Minibinder design against the Bro-N domain-containing protein from Priestia

Target, the Priestia Bro-N domain-containing protein (possibly one domain of it): MSEFTMKEILTETFKNDVLWRQIHNLNLEEHLFPESLLKELHMEDTYYTAKAAEILGLKNSQPIRNNLAEHRKNVREYVQATRTQNQWTFDYKSLFKMHMYFVLNIKGRVAPKVISHYLGNEAEEIVTESMSKTRDKVINEKRQLSEVGNSSTYDERLEKIEKQLVYHSQLNKLLTLQREYEEANRKVTDWELLMELVNYQLEIAEMRRRELRSEKKQTQLFKESFKKFNEINENNRPSLLKMIFPKNTAHTVNYEETFAEVAAATEVNLDKEESSSQELEDIKKEIEELKQKKKSIENEKESLIKNKKLKKEVYETFEKQLNFLAEKYNTTSFVDEFLNSKGNNPVTIEYKEEK

Starting minibinder: MSKEEVLEQVDDAIEQAEYIPGKYAREIRKLLRRIRREVENGELPNGYISIDDKQELARLLRKGFKEDPRGYEPLLDIVLDLLEAEAAS

Predicted complex (target, then binder):
Amino acid sequence: MSEFTMKEILTETFKNDVLWRQIHNLNLEEHLFPESLLKELHMEDTYYTAKAAEILGLKNSQPIRNNLAEHRKNVREYVQATRTQNQWTFDYKSLFKMHMYFVLNIKGRVAPKVISHYLGNEAEEIVTESMSKTRDKVINEKRQLSEVGNSSTYDERLEKIEKQLVYHSQLNKLLTLQREYEEANRKVTDWELLMELVNYQLEIAEMRRRELRSEKKQTQLFKESFKKFNEINENNRPSLLKMIFPKNTAHTVNYEETFAEVAAATEVNLDKEESSSQELEDIKKEIEELKQKKKSIENEKESLIKNKKLKKEVYETFEKQLNFLAEKYNTTSFVDEFLNSKGNNPVTIEYKEEK
Amino acid sequence: MSKEEVLEQVDDAIEQAEYIPGKYAREIRKLLRRIRREVENGELPNGYISIDDKQELARLLRKGFKEDPRGYEPLLDIVLDLLEAEAAS
């Protein structure tokens, strides 16, 4: 029977409103009902933009225009002010909606885009009444999310994130150590392949030298054979003395002895020719260069093997320390989940000198 | 989350952080702008934001929240959703 005050009317009208809830969640209730606002609002009045700004305590109407602009669709649809020409027209409801918006923005230090986000969620909840089953599911999910976001859960969410980040930081270090070990192991493998290549090159070069010497030996053998044949022909040439006193002694050529003489001369001349041959000297130089290369490569073996062993020990030690850390901080289920999902690829771990 | 979705949430966080006074909010704004550039540079093994920057962001948020819980709640709504989504990737 008694008439309701404007405060009572607004409270009943907006008690389930999304901005009303946010103002209460942020403990901004003292700003909801300034005396100047309650004095000016009447159920039957309309307010133009300039008067609305005055009632809301704004310096001018520009903040209202900016927040009802085209890019602020959610705010415009929430407020439902009527546009006429160059200004907006508000009733008491739409003006109070703008008031709650500015309470959150100015007093609550909530960015306009965050307020628009809150309003977008409400608009989705109201969009269809005929989809009550789907709407109820969406509302329940949003309510659960809102409840999880209260101040009592922020510390828990931060702590969970901080623990995950510490573990992931340590896993990233393990990955770095694994890569260092793999690199050290690859260097040992590369050394083994390089040694095989150099040994093969030496084998080929020695074969080429032997082939060339064999070719030169055969050529020299023919030269010595031809020279000796000419000497035998000159010694057997008829002379006046031999024509007068023919000898009963046949000049027999001992072919076995002659070939032995040619073979010996061939070896002597081949040794001389080898010393002056540019082709043989080039091959000898190549062989010597390869032998020096091989010796240099062999000297690296122990250093590479020691480095591989060191990198392996560092990696394995850190892996054991990480497993101990996971057990100590009760993150074993989290560790198992990440390791299984990554296919046994370690996450990067930051190394610290704390031992 | 896509690169564009991460950039949008970082931009929302930057905008919200502009409304918070104090030394921790200044450091958070500076870090968020660095994070934005980091996200623009492309995907990392653990998402779009480095673990070091996530750790520093969480540290600063905890300190700021302790000083001014009401002032930081809207920023935490955005950033915790972002960090949790990045952790799930």

Every statement about binding here comes from assessing predicted structures, so structures and outcomes alike are computed rather than measured.

Round 1 builds the A58V and A87I variant from the starting design, and it is predicted to be the stronger binder. On binder helix 4, Ala87 only grazes target Gln164, whereas Ile87 rests against target Ile161, Gln164 and Leu165. Val58, on helix 3, comes lightly into reach of the same target helix. Binder Phe65 gains contact with target Asp155, while binder Arg62 loses its salt bridge to that residue. The larger side chains plausibly cover more nonpolar surface, though neither can be credited alone. Both mutations are carried forward as the running best.

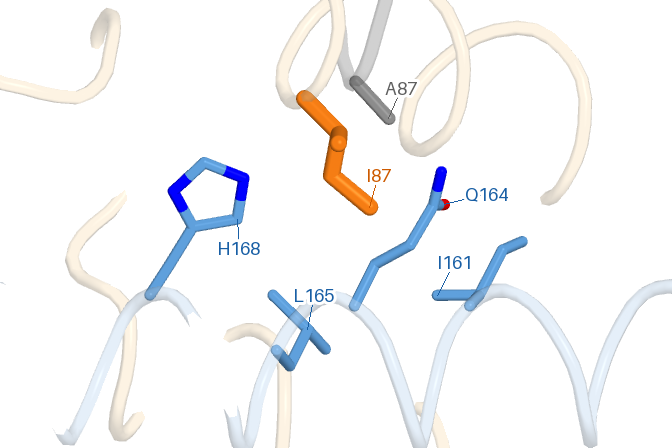
A87I, with the old side chain in gray, the new one in orange, and target Ile161, Gln164, Leu165 and His168 in blue. The close-ups each come from a single predicted structure, whose polar contacts are dashed; a bond that most other predictions lack is treated as absent in the text.

If E73R and L80K are made, as in round 2, the binder is expected to bind the target worse. On helix 4, Arg73 keeps the glutamate's contact with target Tyr154, reaches target Asn25 and hydrogen bonds to the backbone of target Gly149. Binder Leu80 lies against target Tyr154, Arg157 and Leu158, but a lysine keeps only Arg157, a like charge. Repulsion and lost nonpolar contact may outweigh the new hydrogen bond. Neither mutation is kept.

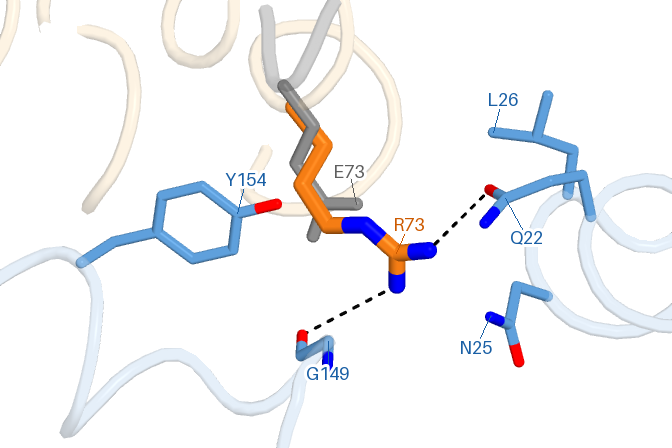
E73R, shown with target Asn25, Gly149 and Tyr154.

Round 3, L61A with L76F, seems from the prediction to hurt binding. Leu61, on binder helix 3, brushes target Leu158, which alanine no longer reaches. Phe76, on helix 4, meets target Tyr154 and Leu158 just as the leucine does, and the binder shifts. The ring finds no new partner, and the paired size changes may disturb how the two helices fit together. The running best stands.

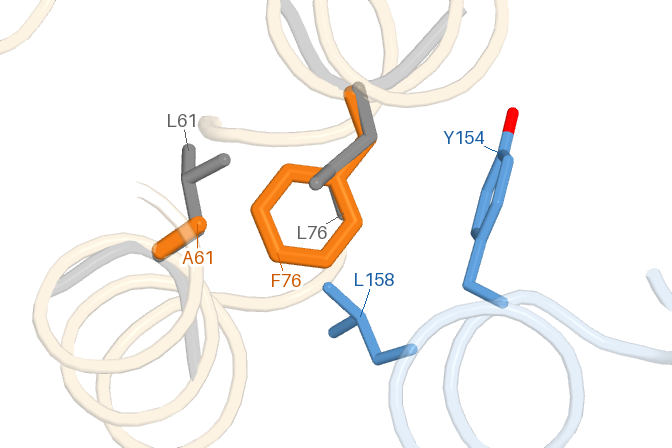
L76F and L61A beside target Tyr154 and Leu158, with the old binder laid onto the new pose.

Round 4 builds the I51M and L80Y variant, modelled as neither stronger nor weaker than the running best. On helix 3, Ile51 contacts target His168 and Ser169, while Met51 contacts Leu165 and His168. Binder Tyr80 leaves target Tyr154 and Leu158, keeps Arg157 and adds Ile161. As the binder moves, its hydrogen bond to target Tyr154 passes from Asp77 to the Leu61 backbone. Gains and losses appear to cancel, and the pair is set aside.

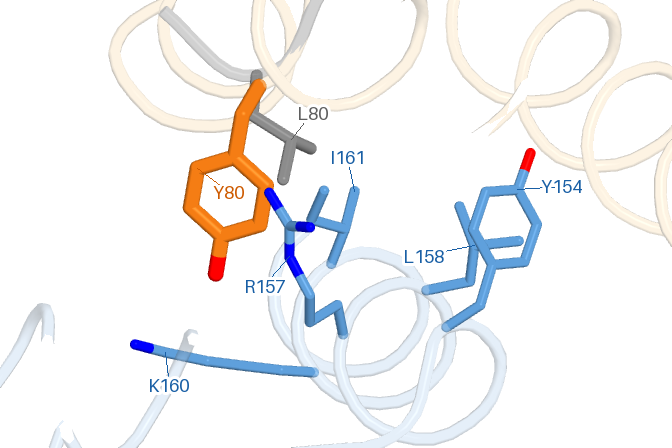
L80Y among target Tyr154, Arg157, Leu158 and Ile161.

With N46D and D81E made in round 5, the binder is predicted to bind about equally well. Binder loop position 46 hydrogen bonds to target Asn172 as either asparagine or aspartate. On helix 4, Asp81 forms a salt bridge with target Arg157, which the longer Glu81 only skims. That bridge may therefore be dispensable here. Neither mutation is adopted.

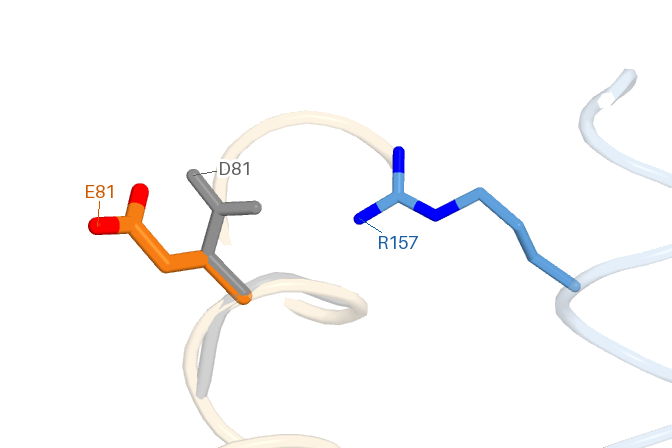
D81E next to target Arg157, with the old binder overlaid on the new pose.

In round 6, I51D with I87G appears to hurt predicted binding. Binder Asp51 trades target Ser169 for Leu165 and gains a hydrogen bond to target His168. Gly87 gives up the isoleucine's hold on target Ile161, Gln164 and Leu165, leaving a faint contact with target Phe334. A charge beside a leucine could be costly, and glycine tends to destabilize helices, so either mutation might be responsible. Both are dropped.

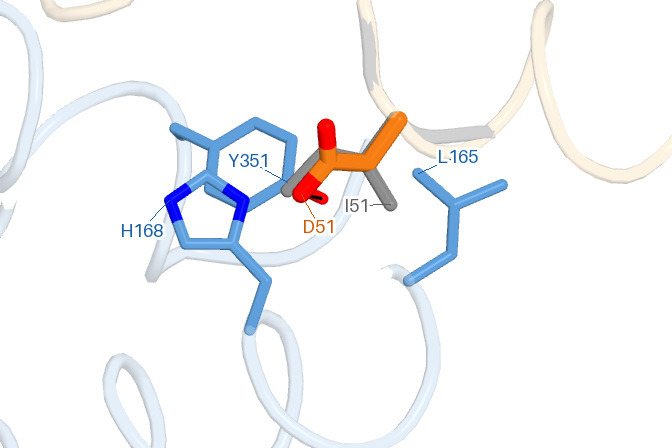
I51D with target Leu165, His168 and Tyr351, the old binder overlaid on the new pose.

The D12Y and I51Y variant of round 7 is computed to be a far weaker binder than the running best. Asp12, on binder helix 1, has a marginal contact with target Lys113, and Tyr12 finds no lasting partner. Binder Tyr51 lies against target Leu165 and His168, much as the tolerated methionine does, and the binder changes position. These modest contact changes do not explain so large a drop. The variant is discarded.

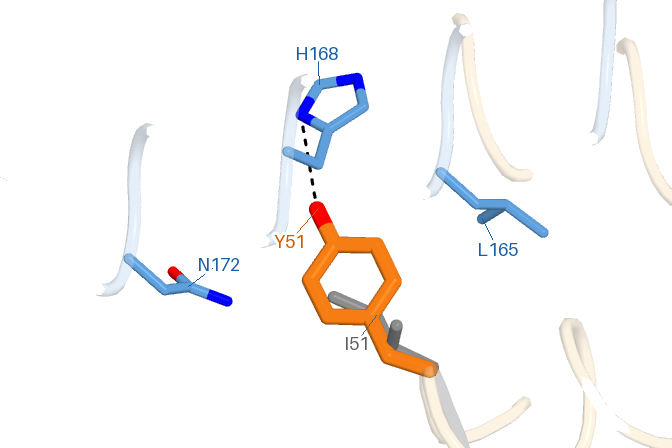
I51Y with target Leu165, His168 and Asn172, the old binder overlaid on the new pose.

If E15F and P69E are made, as in round 8, the binder is predicted to bind far better. On helix 1, Glu15 contacts target Ala111, whereas Phe15 settles among target Leu58, Pro63, Phe102 and Ile106, a nonpolar cluster well suited to an aromatic ring. The binder repositions, and its Asp12 now hydrogen bonds to target Asn66 and His71 and forms a salt bridge with target Arg72. Binder Asp77 loses its hydrogen bond to target Tyr154. On helix 4, Pro69 has no stable contact and Glu69 merely grazes target Ser151. The contacts point to Phe15, although replacing a helical proline could also matter. Both mutations enter the running best.

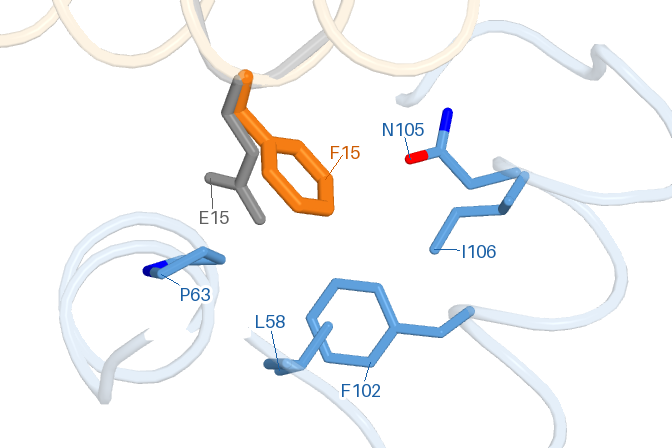
E15F among target Leu58, Pro63, Phe102 and Ile106, with the old binder laid onto the new pose.

Round 9, F15I with F65T, seems to hurt modelled binding greatly. Ile15 fails to engage the cluster that surrounds Phe15. On helix 3, Thr65 loses the phenylalanine's contacts with target Ser151, Tyr154 and Asp155. The binder shifts, and its Asp12 no longer hydrogen bonds to target Asn66 and His71. The smaller, branched side chains probably cannot reach as the rings do, though the two losses cannot be separated. Both phenylalanines stay.

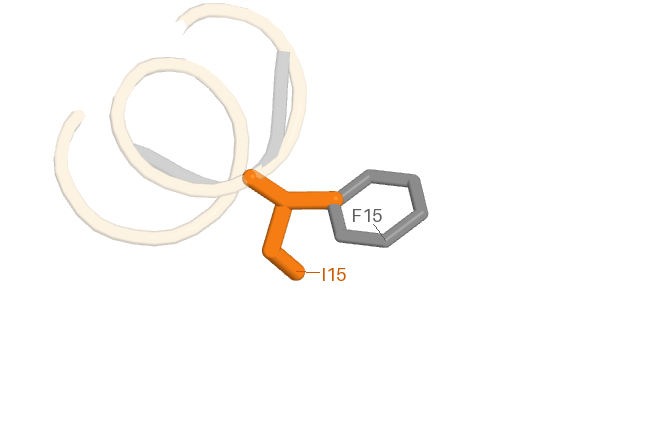
F15I with the old binder laid onto the new pose and no target residue near enough to draw.

Round 10 builds the D77E and I87A variant, which is predicted to be neither stronger nor weaker. On helix 4, Glu77 exchanges the aspartate's salt bridge to target Lys113 for one to Arg157, and hydrogen bonds to target Tyr154. Binder Ala87 lets go of target Ile161 and Leu165 and scarcely reaches Gln164. Either the new polar contacts compensate, or Ile87 matters less than its contacts suggest. The running best is unchanged.

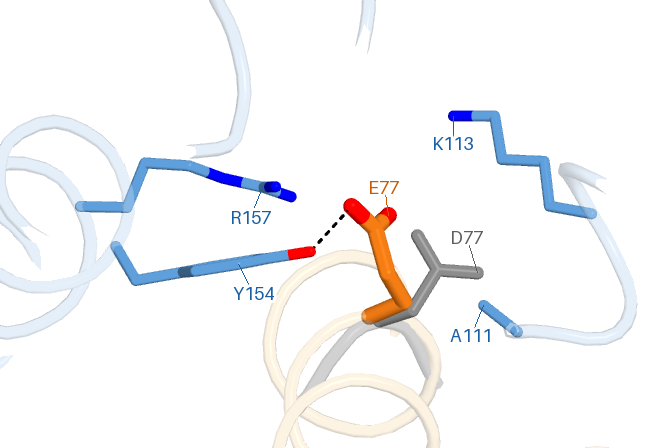
D77E with target Ala111, Lys113, Tyr154 and Arg157.

With D11I and D68E made in round 11, the binder is expected to bind far worse. Asp11, on helix 1, sits at the edge of target Gln62 and Asn66, and Ile11 loses even that contact. Binder loop position 68 has no regular target partner in either form. The binder moves, however, and its Asp12 parts from target Asn66, His71 and Arg72. The damage may thus be indirect, arising from the placement of helix 1. Neither mutation is kept.

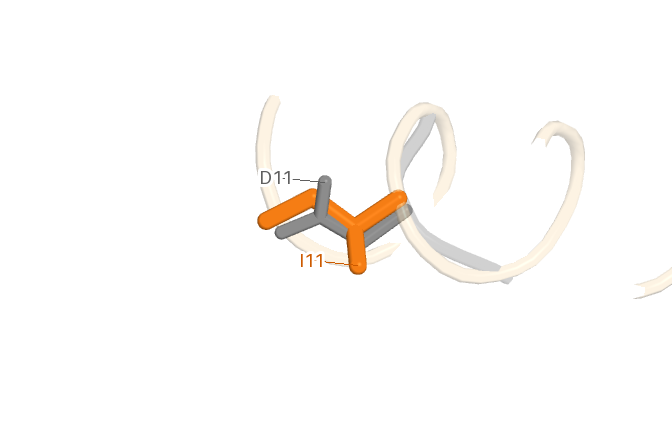
D11I with the old binder overlaid on the new pose and no target residue within drawing range.

Round 12, Y19H with E69M, seems not to matter for predicted binding. On helix 1, His19 retains the tyrosine's contact with target Ile106 but lacks its backbone hydrogen bond to target Arg109. Binder Met69 loses the glutamate's faint contact with target Ser151. A smaller ring apparently serves at position 19, and position 69 appears not to need its charge. The running best stays as it is.

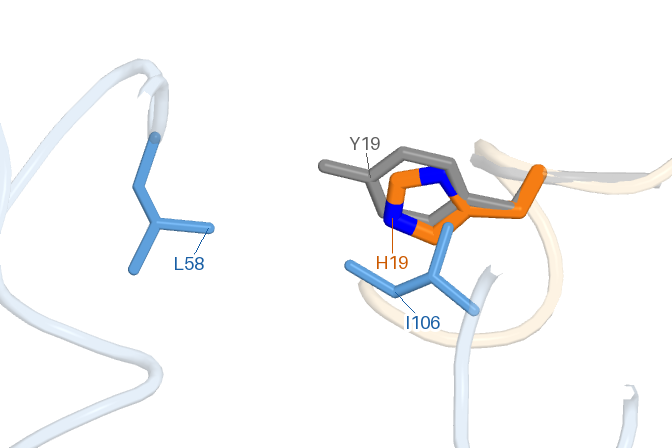
Y19H beside target Leu58 and Ile106.

The V58H and R62E variant of round 13 is modelled as about level with the running best. Where binder Val58 leans on target Glu162, His58 also reaches target Leu158, Ile161 and Leu165 and hydrogen bonds to the Leu158 backbone. A turn along helix 3, Arg62 contacts target Leu158 and pairs with Glu162, whereas Glu62 sets acid beside acid. A gain at one position may mask a loss at the other. The pair is not carried forward.

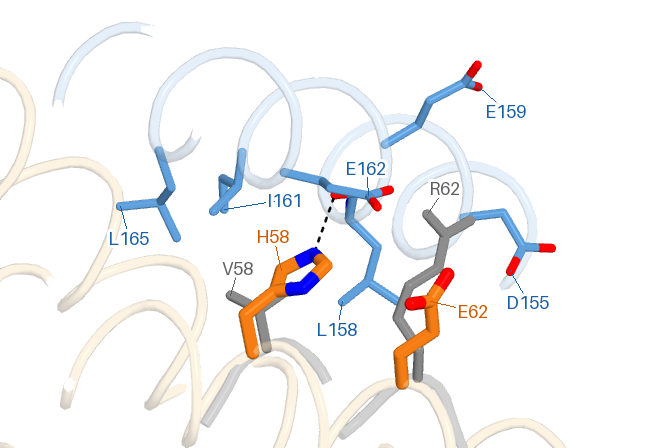
V58H and R62E facing target Leu158, Ile161, Glu162 and Leu165.

If D11K and V58W are made, as in round 14, the binder is predicted to bind far worse. Binder Lys11 meets target Gln62 more closely than the aspartate does, and Trp58 trades target Glu162 for Leu158, Ile161 and Leu165. Yet binder Gln55, Arg62 and Phe65 lose contact with target Leu165, Leu158 and Ser151, respectively. The bulky indole may prop helix 3 away, or the charge reversal at position 11 may be costly. Both mutations are rejected.

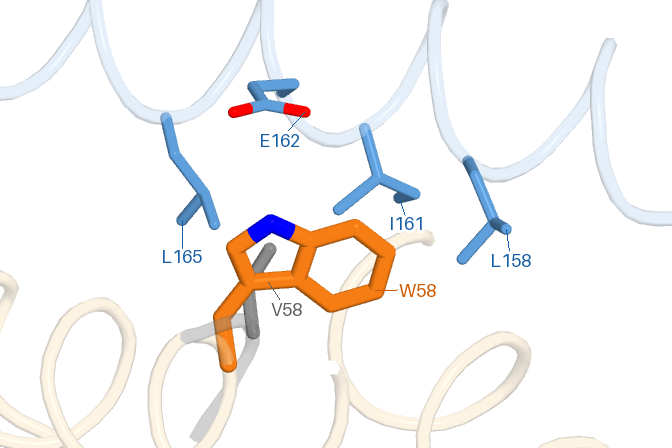
V58W with target Leu158, Ile161, Glu162 and Leu165.

In round 15, Y19R with R70L appears to hurt computed binding severely. Binder Arg19 only skims target Leu58 and Ile106, lacking the tyrosine's closer fit and its backbone hydrogen bond to target Arg109. On helix 4, Arg70 hydrogen bonds to the backbone of target Gly108, which a leucine side chain cannot do; Leu70 just brushes target Arg109. Binder Asp77 also loses its salt bridge to target Lys113. Together the mutations seem to loosen the fit around this target loop, and neither is retained.

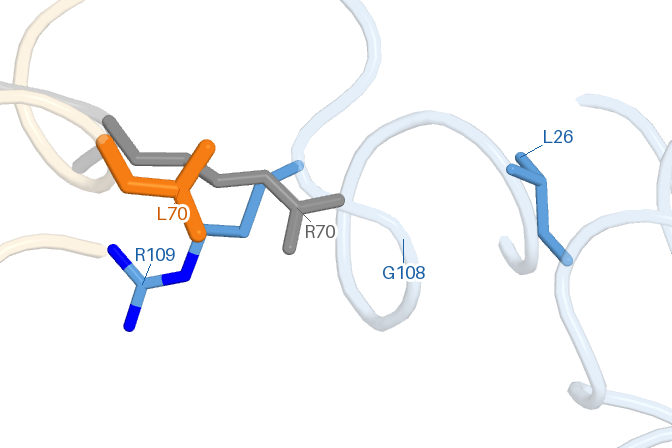
R70L near target Leu26, Gly108 and Arg109.

Round 16 builds the I51W and E73R variant, predicted to be neither stronger nor weaker than the running best. Binder Trp51 keeps target His168 and adds Leu165. Binder Arg73 stays against target Tyr154 and hydrogen bonds to Ser151, while binder Asp77 regains its hydrogen bond to Tyr154. This tolerance casts suspicion on L80K in round 2 and D12Y in round 7, although those rounds start from a different design. The mutations are not adopted.

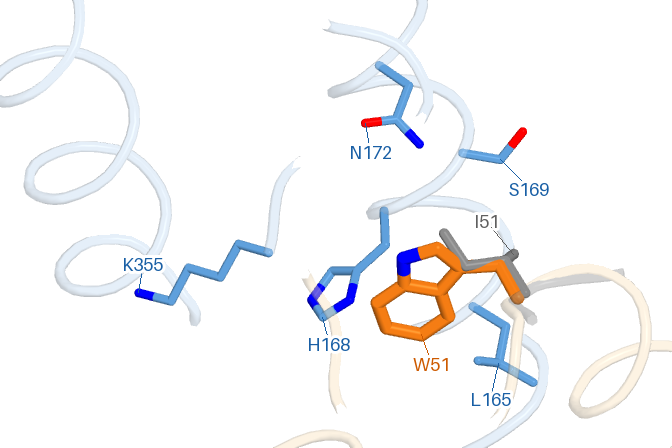
I51W with target Leu165, His168, Ser169 and Asn172.

The overall best is the round 8 design, which carries E15F, A58V, P69E and A87I. It is predicted to bind far better than the start, with a confidently modelled interface.

Final sequence: MSKEEVLEQVDDAIFQAEYIPGKYAREIRKLLRRIRREVENGELPNGYISIDDKQELVRLLRKGFKEDERGYEPLLDIVLDLLEAEIAS

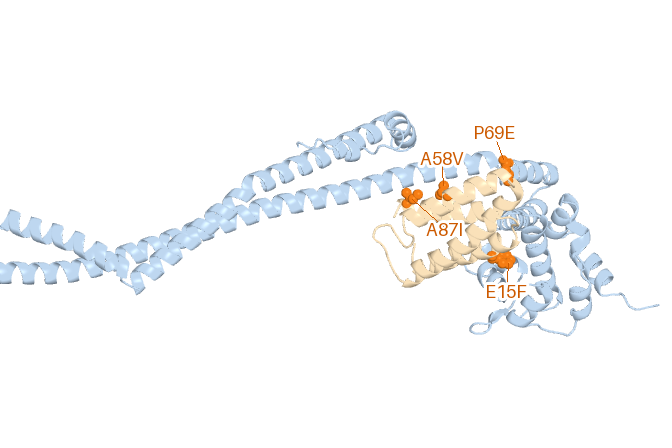
The whole final complex, with the target in pale blue, the binder in pale orange and the side chains that differ from the start as orange spheres.

The predictions favor a binder that engages several patches of this target at once, though with all mutations made in pairs, single-position preferences are inferences. On helix 1, they favor an aromatic Phe15 in the cluster of target Leu58, Pro63, Phe102 and Ile106, an acidic Asp12 facing target Asn66, His71 and Arg72, and a ring at position 19 against target Ile106. At the nearby target loop, they favor a hydrogen bond donor such as binder Arg70.

Along the target helix from Tyr154 to Leu165, the predictions favor a nonpolar binder face of Val58, Phe65, Leu76, Leu80 and Ile87. Complementary charges border it, with binder Arg62 facing target Glu162, and binder Asp77, Asp81 and Glu84 facing the basic patch of target Lys113 and Arg157. Binder positions 46, 69 and 73 appear tolerant, and position 51 accepts methionine or tryptophan.

The changes to avoid are those found in variants predicted to be weaker: shrinking binder Phe15 and Phe65, replacing Asp11 or Asp12, losing Tyr19 and Arg70 together, and placing lysine at position 80 beside target Arg157. Tryptophan at binder position 58, L61A with L76F, and I51D with I87G also call for caution.